Student: The target is a DUF6922 domain-containing protein from Ignavibacteria, and the binder is an antibody Fv.

Target sequence: MNKLSEKQKKYFWDCNFDELNFEDHKKFILIRLLTFADFEGIKFILKNYSAKEVNDYINSKGAMTLTHNNLCFWQKLTKYDELWEK

Starting design: VH: QVQLVQSGAEVKKPGASVKVSCRASGYTFTRYAISWVRQAPGQGLEWMGWINPDNLKTDYSQKLQGRVTMTTDTSTNTVYMELRTLQSDDTAVYYCARSLQGLLDDDDSYGFDVWGQGTTVTVSS VL: DVVMTQSPLSLPVTLGQPASISCRSSQSLDDYPGYENLNWFQQGPGQSPRRLIYKGSKRSSGVPDRFSGSGSGTDFTLKISRVEAEDVGVYYCMQDEDLPLTFGGGTKVEIK

Co-folded model of the target and the binder:
């Protein structure tokens, strides 16, 4: 099942969106959405990812690739359990 | 002209420390991480670690953990790499190289697109 | 750590002839459709490394089109369609899928 819809197409201007599959490209999708950190991207991440998945990325490769403000934002968000409840 | 210009060659005795500088120009310093890569004589390339000058996070190779420290000076757009407790097998050319950071819209922004000229560190008694 | 294995270690070539360098990783370097977390570098004698290929197959700015990268999963190839004198040096692959970043052992290209 592909959780991606037309609402997420704007984040993937540099690749073939129709070939993008949530289950197959979960890490790539996360990285792109974390970097944008806009309202729609945040909602998608909270709905479809766990706090652990996000925290694992931001403490490894994400620390290398995210800006200071972006990194701080997501570090704080992963600590509020109620935001990640499904 | 994006450039990384490194400090000059160093000769050190075992047990000493060395601090190599890498001065960036021609781009926004805080938009790119800086990696350090070393090369022993006649050998391949070894990644030592990196520093993100925007968020100040560092990550070091496990082999060097405890002996290496990377810092920045944003007023001079400079990254420093300090390697302590030097031994003869630390003799190498040390390179800085910039790495992708964040939302860059250009398509050539993944790792190590620009390298410094290298700094030779010789450790001998 | 992701282990990167290059072959051959030494590659003597004739000017104008093709050359091919192999790189194999201990885990998949796939990222998104058509892109791999695999880079190629060239180091000329006495010089700093220079990036040739990133994302598995994309040429860096200023790199001649005689250089091409291909492969997916764990198997990658750098090809030089017609070797020129300035192509001598050591070629390295590098993965940027996981930390620590790791390089292949290098392939020395020389004119025979």
């Amino acid at each position: 099942m592909n959780k991606l819809s037309e609402k997420q197409k704007k984040y993937f201007w540099d690749c073939n969106f129709d070939e993008l599959n949530f289950e197959d490209h979960k890490k790539f999708i996360l990285i792109r959405l974390l970097t944008f950190a806009d309202f729609e991207g945040i909602k998608f991440i909270l709905k479809n990812y766990s706090a652990k998945e996000v925290n694992d990325y931001i403490n490894s490769k994400g620390a290398m690739t995210l800006t200071h403000n972006n990194l701080c934002f997501w570090q704080k968000l992963t600590k509020y359990d109620e935001l990640w409840e499904k | 002209q994006v450039q990384l210009v490194q400090s000059g060659a160093e000769v050190k005795k075992p047990g000493a420390s060395v601090k190599v500088s890498c001065r960036a120009s021609g781009y926004t310093f805080t938009r790119y991480a800086i990696s350090w890569v070393r090369q022993a004589p006649g050998q391949g390339l070894e990644w030592m670690g990196w520093i993100n000058p925007d968020n100040l996070k560092t990550d070091y190779s496990q082999k060097l953990q405890g002996r290496v420290t990377m810092t920045t000076d944003t007023s001079t757009n400079t990254v420093y790499m300090e390697l302590r407790t030097l031994q003869s097998d630390d003799t190498a050319v040390y390179y800085c190289a910039r790495s992708l950071q964040g939302l860059l819209d250009d398509d050539d922004s993944y790792g190590f697109d620009v390298w410094g000229q290298g700094t030779t560190v010789t450790v001998s008694s | 750590d992701v282990v990167m294995t290059q072959s051959p270690l030494s590659l003597p070539v004739t000017l104008g002839q093709p050359a091919s360098i192999s790189c194999r990783s201990s885990q998949s370097l796939d990222d998104y459709p058509g892109y791999e977390n695999l880079n190629w570098f060239q180091q000329g004698p006495g010089q700093s490394p220079r990036r040739l290929i990133y994302k598995g197959s994309k040429r860096s700015s200023g790199v001649p089109d005689r250089f091409s990268g291909s492969g997916s999963g764990t198997d990658f190839t750098l090809k030089i369609s017609r070797v020129e004198a300035e192509d001598v040096g050591v070629y390295y692959c590098m993965q940027d899928e996981d930390l620590p970043l790791t390089f292949g052992g290098g392939t020395k290209v020389e004119i025979k």

With residues numbered sequentially along each chain, how does the antibody sit?

Tutor: All structures and binding effects here are computed predictions, with no experimental measurements behind them. Heavy-chain CDR-H2 lies along the target's A63 to L71 stretch, hydrogen bonding to its backbone, while CDR-H3 reaches target T35 and T65. Light-chain Y32 rests against target C15, L20, H25 and F28, and light-chain E97 forms a salt bridge with target K27.

Student: Heavy-chain N52 hydrogen bonds to the backbone of target A63, M64 and L66, and heavy-chain K57 touches target L71. What do N52→V and K57→M do?

Tutor: Predicted affinity is about unchanged, so the starting sequence remains the working design. Valine loses those bonds, but methionine covers target A63 and L71, and heavy-chain Q101 and light-chain L99 gain contacts. The gains may offset the loss.

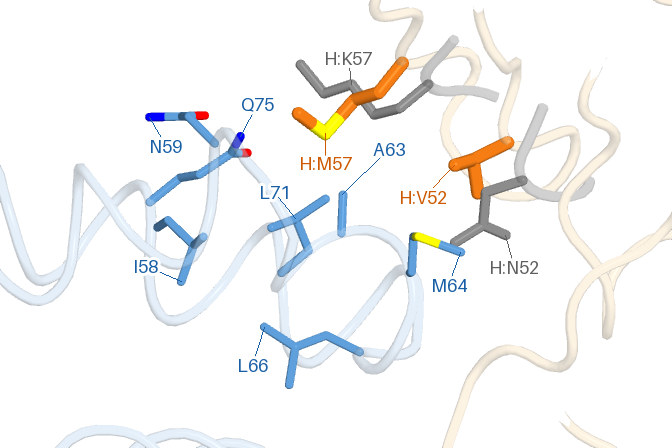
Heavy-chain N52→V and K57→M near target A63, M64, L66 and L71, with old side chains gray, new ones orange and target residues blue. Here and below, any dashes link polar atoms that lie close in one sampled model; some don't hold up in repeat predictions, and the text doesn't count them.

Student: What about heavy-chain G102→N with light-chain D31→L and D96→H? G102 and D96 bond through their backbones to target T65 and K61 respectively, and D31 touches target F28.

Tutor: Predicted affinity increases, and this mutant becomes the working design. The leucine meets target K27, F28 and I31, the histidine keeps the backbone bond, and the asparagine only grazes the target. Heavy-chain L104 also gains target F36. Leucine probably suits its largely nonpolar patch better than aspartate, though no swap is isolated.

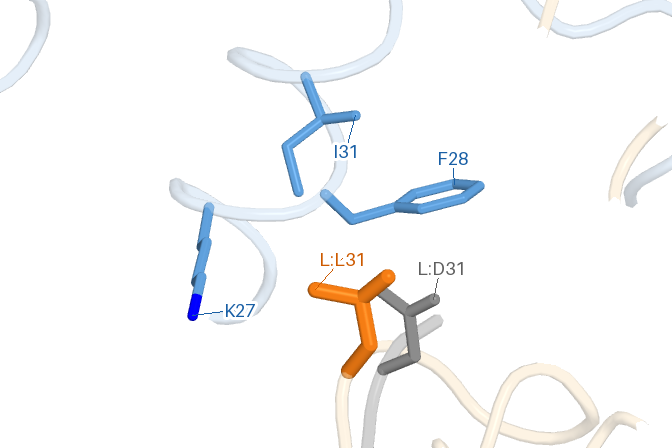
Light-chain D31→L beside target K27, F28 and I31.

Student: Suppose heavy-chain N52→S and L104→D come with light-chain P33→A. N52 holds the target backbone, L104 lies against target T35 and F36, and P33 skims target H25.

Tutor: The predicted effect is strongly negative, and the mutant is dropped. Its placement is too uncertain to read contacts from. Putting a charge beside target F36 or shortening the asparagine could each be costly.

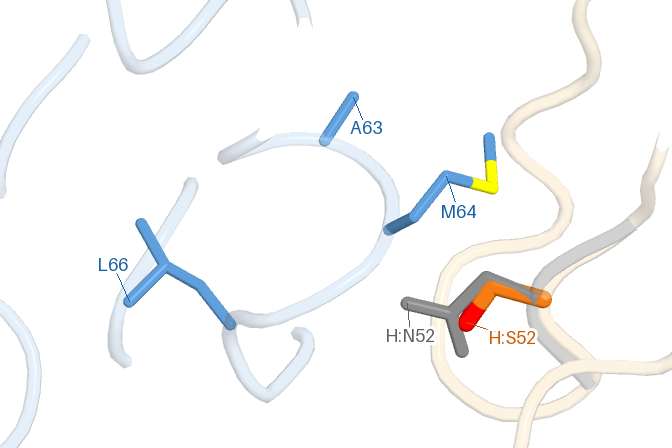
Heavy-chain N52→S, laid onto the earlier design's pose, near target A63, M64 and L66.

Student: And heavy-chain L104→T alone, at that spot beside target T35 and F36?

Tutor: Predicted binding holds about level, and leucine stays. Threonine gives up that packing and merely brushes target W13, suggesting that the leucine's contacts contribute little.

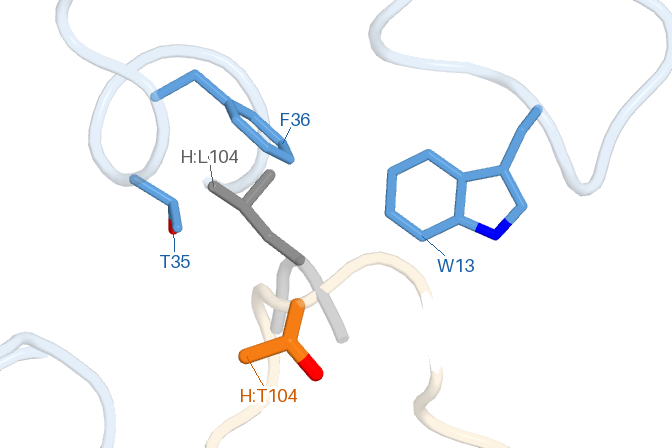
Heavy-chain L104→T with target W13, T35 and F36.

Student: What if the same leucine changes by heavy-chain L104→F, alongside heavy-chain T58→S? T58 hardly reaches target M64.

Tutor: The pair is predicted to boost binding, and both swaps carry forward. Phenylalanine keeps target T35 and F36 and adds W13 and R32, while light-chain L99 picks up target K61. Serine makes no lasting contact, so the broad ring is the likelier contributor, though the two are not separated.

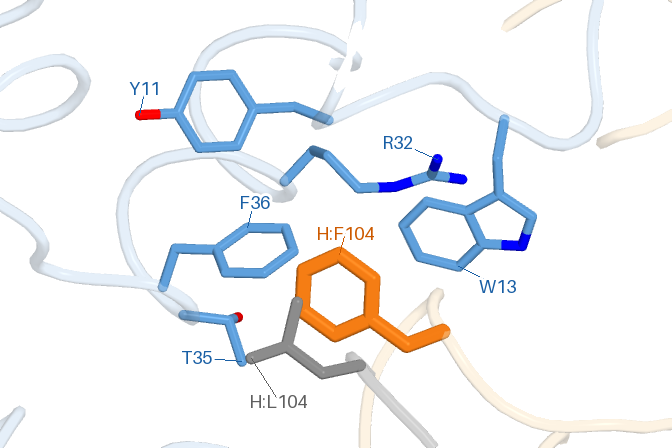
Heavy-chain L104→F among target W13, R32, T35 and F36.

Student: Light-chain L31 now sits against target K27, F28 and I31. How does L31→R fare?

Tutor: Predicted affinity decreases, so leucine remains. Arginine still touches target F28 and I31, but brings its positive charge near target K61. Heavy-chain D105 also ends up near target D14, making repulsion between like charges a plausible cause.

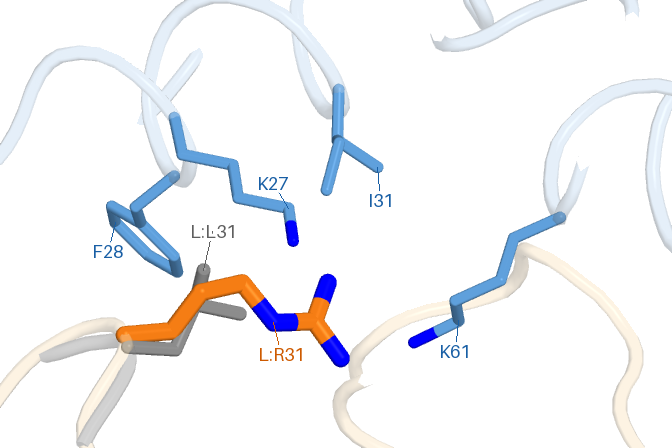
Light-chain L31→R with target K27, F28, I31 and K61.

Student: Take heavy-chain F104→I with light-chain Y35→F. F104 covers the patch around target F36, while Y35 hydrogen bonds to target D14 and touches target F28.

Tutor: The predicted effect is roughly neutral, and neither swap is kept. Isoleucine retains only target F36. The new phenylalanine loses the hydrogen bond but lies against target D14, C15 and F28. Heavy-chain L103 loses packing too, so the contacts do not readily explain the tie.

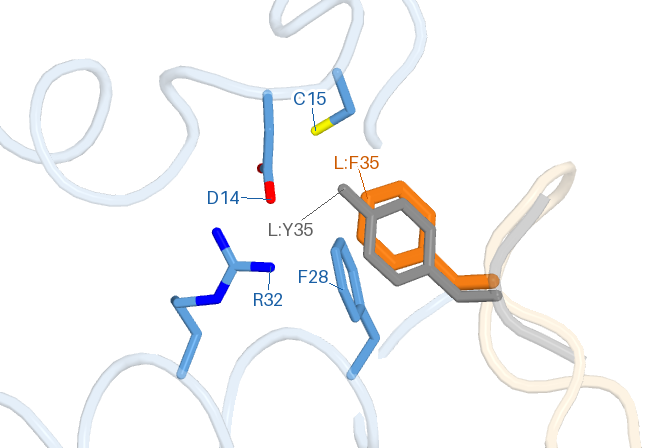
Light-chain Y35→F beside target D14, C15, F28 and R32.

Student: And light-chain Y35→F with heavy-chain L103→F instead? L103 touches target F28 and I31, and its backbone bonds to target R32.

Tutor: Again predicted affinity scarcely moves, leaving the working design as it is. Heavy-chain F103 meets target T35, light-chain F35 meets target D14 and F28, and heavy-chain F104 loses target W13 and F36. The tyrosine's hydroxyl appears dispensable in both mutants.

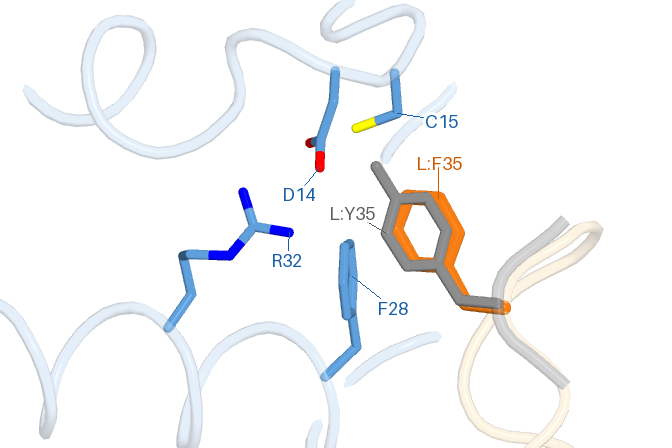
Light-chain Y35→F in this mutant, with target D14, C15, F28 and R32.

Student: Heavy-chain D54 touches target T67 and bonds to the backbone of target H68. Light-chain Y32 nestles among target C15, L20, H25 and F28. What comes of D54→T with Y32→W?

Tutor: Predicted affinity decreases sharply, and both are discarded. No reliable binding arrangement emerges. Tryptophan may be too bulky for the tyrosine's site, or threonine may miss the backbone bond, but these are guesses.

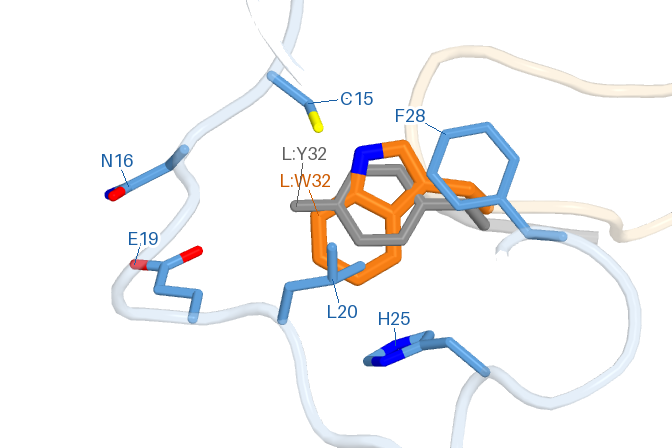
Light-chain Y32→W with target C15, L20, H25 and F28.

Student: Light-chain L101 has no consistent contact with the target. What does L101→F do?

Tutor: Its predicted effect is positive, and it joins the working design. The ring reaches target K61 and M64, although heavy-chain L103 loses target F28. Methionine and the hydrocarbon stem of lysine both offer nonpolar surface, so the larger side chain probably fills a gap against them.

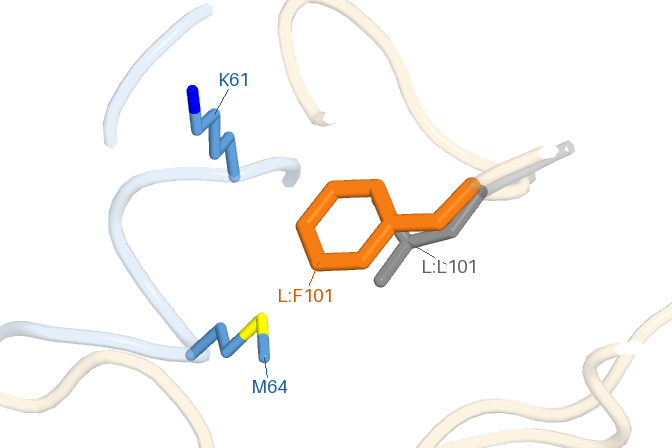
Light-chain L101→F beside target K61 and M64.

Student: How about light-chain E97→W and F101→S? E97 pairs with target K27, and F101 has those contacts with target K61 and M64.

Tutor: They are predicted to diminish binding greatly and are not retained. Tryptophan touches target K27, I31 and K61, but the salt bridge is gone, serine makes no steady contact, and light-chain L31 loses its packing. The added ring seems a poor trade for these combined losses.

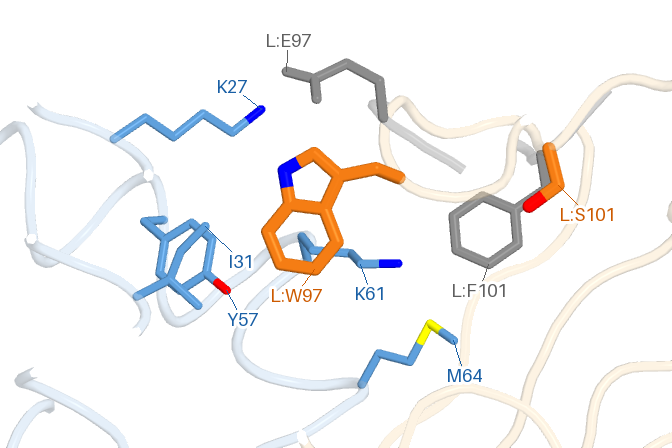
Light-chain E97→W and F101→S near target K27, I31, K61 and M64.

Student: Heavy-chain S99 just brushes target M64, and heavy-chain D105 has no stable contact. What happens with S99→Y and D105→P?

Tutor: Predicted affinity increases, and the working design takes both. Tyrosine hydrogen bonds to target K61 and lies against target M64 and T65, while proline meets target W13. Heavy-chain Q101 also gains bonds to target Y57 and K61. Either swap may help by putting an underused position to work.

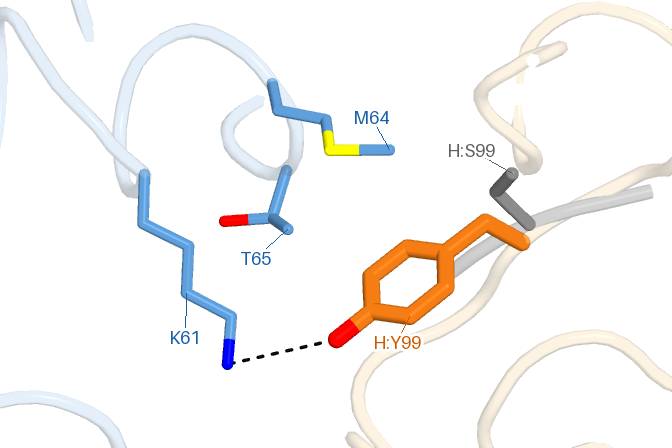
Heavy-chain S99→Y with target K61, M64 and T65.

Student: Consider heavy-chain K57→Y and Q101→L with light-chain Y35→N. K57 touches target A63 and L71. Q101 has those new bonds and touches target I31 and K61. Y35 bonds to target D14 and R32 and contacts target F28.

Tutor: The predicted effect is negative, so this mutant is set aside. The new tyrosine and leucine both reach target M64, and the asparagine bonds to the backbone of target D14. However, heavy-chain W50 loses target A63, and heavy-chain N52 loses bonds to target A63 and L66. A loosened CDR-H2 may outweigh gains such as a salt bridge from light-chain K55 to target D14.

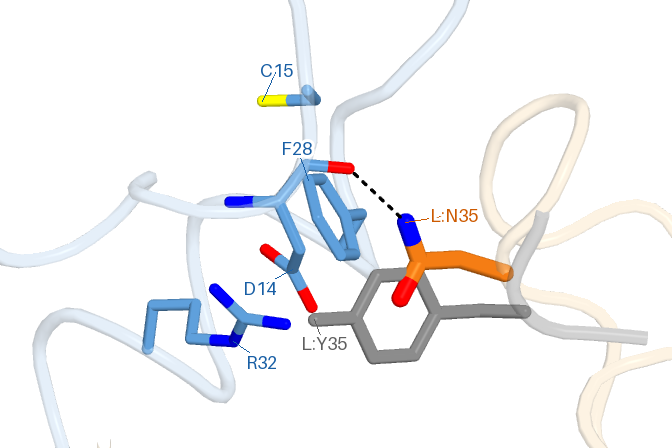
Light-chain Y35→N near target D14, C15, F28 and R32.

Student: What about heavy-chain N52→Q alone? In the working design, N52 still bonds to the backbone of target A63, M64 and L66.

Tutor: That swap is predicted to diminish binding, and asparagine stays. Glutamine keeps only the bond to target M64, and heavy-chain N55 loses its bond to target L66. Since valine is tolerated in the earlier pair, the trouble may be extra length disturbing the neighbors as much as the lost bonds.

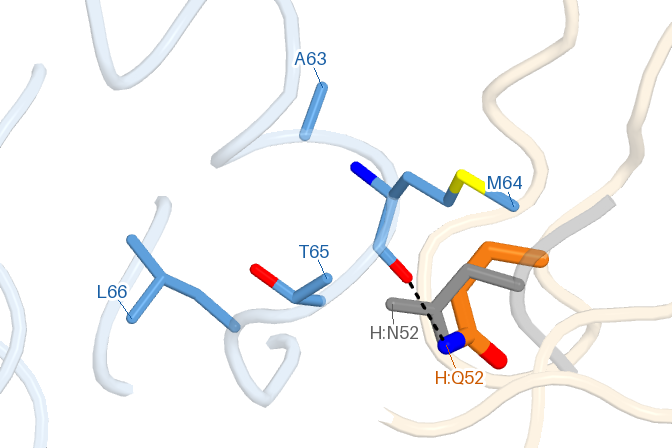
Heavy-chain N52→Q along target A63, M64, T65 and L66.

Student: Heavy-chain F104 now only grazes target W13, while light-chain Y32 retains target C15, L20, H25 and F28. How do F104→Y and Y32→H compare?

Tutor: Predicted affinity decreases, and neither is adopted. The new tyrosine touches target T35, and histidine keeps the same partners as its predecessor, so the contacts offer no clear explanation. Perhaps the smaller, more polar histidine fits that site less well.

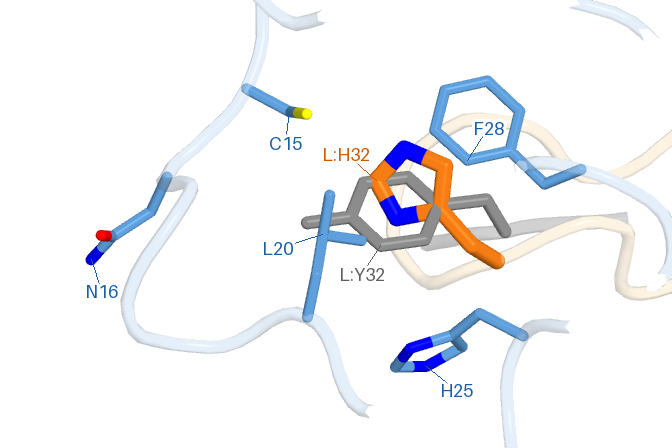
Light-chain Y32→H among target C15, L20, H25 and F28.

Student: And heavy-chain D54→Y with N55→A? D54 touches target T67 and bonds to the backbone of target H68. N55 bonds to the backbone of target A63 and L66 and rests on target H68 and L71.

Tutor: There is a large decrease in predicted affinity, so the working design stands. Tyrosine leans on target H68, alanine makes only glancing contact, and both positions lose their hydrogen bonds. Light-chain D98 also loses a salt bridge to target K27. The short polar side chains probably anchor this loop in a way packing cannot replace.

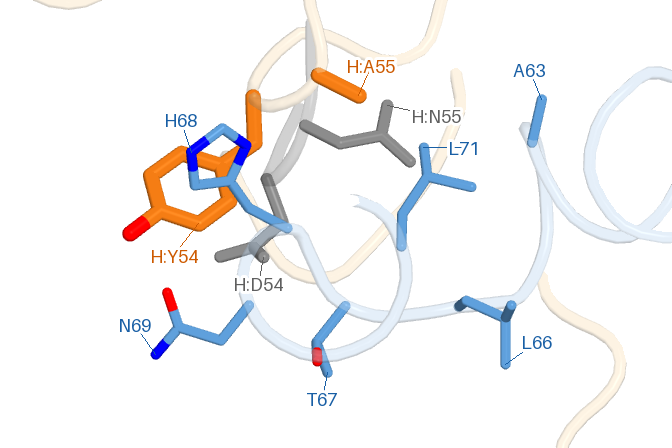
Heavy-chain D54→Y and N55→A near target A63, L66, T67, H68 and L71.

Student: What does heavy-chain Q101→L do by itself? The glutamine touches target I31 and K61 and hydrogen bonds to target Y57 and K61.

Tutor: Alone it is predicted to boost binding, and it is kept. Leucine settles against target T65, while heavy-chain N102 takes over bonding to target Y57 and gains packing and a backbone bond with target T65. Some contacts elsewhere lapse, but CDR-H3 seems to seat better. The earlier triple mutant's setback therefore probably reflects its other swaps or their combination.

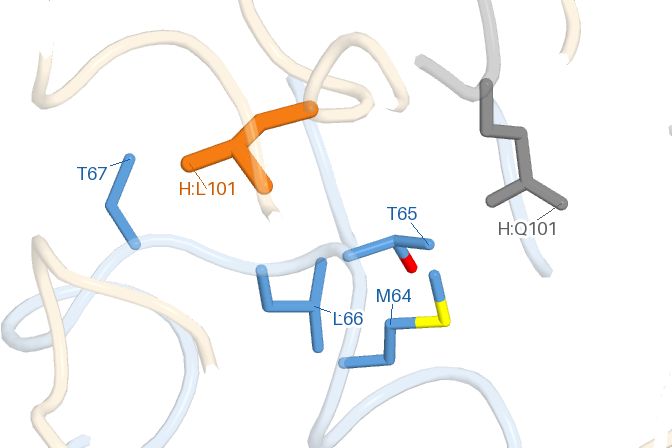
Heavy-chain Q101→L, with the old binder laid onto the new pose, near target M64, T65, L66 and T67.

Student: Heavy-chain F104 now rests on target T67. What is the effect of F104→D?

Tutor: The predicted effect is negative, so phenylalanine stays. Aspartate only skims target W13, heavy-chain Y99 loses target T65, and heavy-chain N102 loses its bond to target Y57 and its backbone bond to target T65. With threonine and isoleucine tolerated earlier, it may be the charge that unsettles the loop.

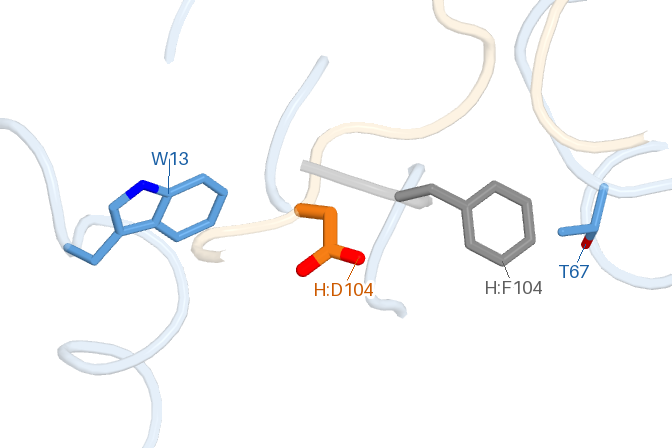
Heavy-chain F104→D with target W13 and T67.

Student: Which design comes out best overall?

Tutor: The current working design, whose predicted affinity is far above the start's. It carries heavy-chain T58→S, S99→Y, Q101→L, G102→N, L104→F and D105→P, with light-chain D31→L, D96→H and L101→F.

Final design: VH: QVQLVQSGAEVKKPGASVKVSCRASGYTFTRYAISWVRQAPGQGLEWMGWINPDNLKSDYSQKLQGRVTMTTDTSTNTVYMELRTLQSDDTAVYYCARYLLNLFPDDDSYGFDVWGQGTTVTVSS VL: DVVMTQSPLSLPVTLGQPASISCRSSQSLDLYPGYENLNWFQQGPGQSPRRLIYKGSKRSSGVPDRFSGSGSGTDFTLKISRVEAEDVGVYYCMQHEDLPFTFGGGTKVEIK

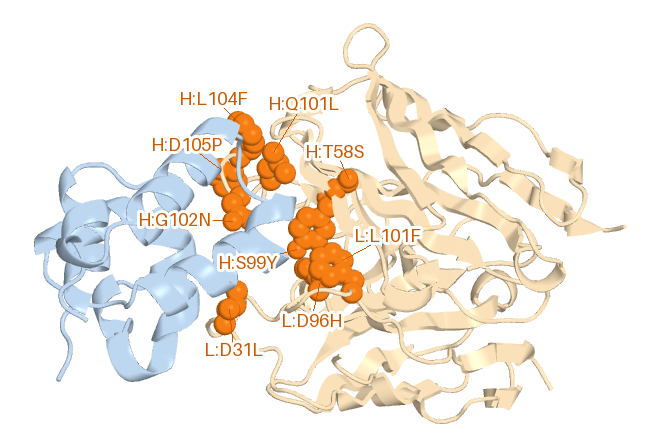
The whole final complex, with the target pale blue, the binder pale orange and side chains that differ from the start as orange spheres.

Student: So what does this target want from a binder?

Tutor: The predictions favor short polar side chains along the target's A63 to H68 backbone, supplied by heavy-chain N52, D54 and N55. Around target K61, M64 and T65 they favor aromatic and nonpolar packing from heavy-chain W50, Y99 and L101 and light-chain F101, with hydrogen bonds from heavy-chain N102. Only the two swaps at position 101 show their predicted benefit in isolation. Near target F28, the favored arrangement is light-chain L31 and Y32, with acidic light-chain E97 and D98 facing target K27.

The predictions argue against arginine at light-chain 31, aspartate at heavy-chain 104 and lengthening heavy-chain N52 to glutamine. Less certainly, because those swaps come in pairs, they discourage replacing heavy-chain D54 and N55 or light-chain Y32, E97 and F101.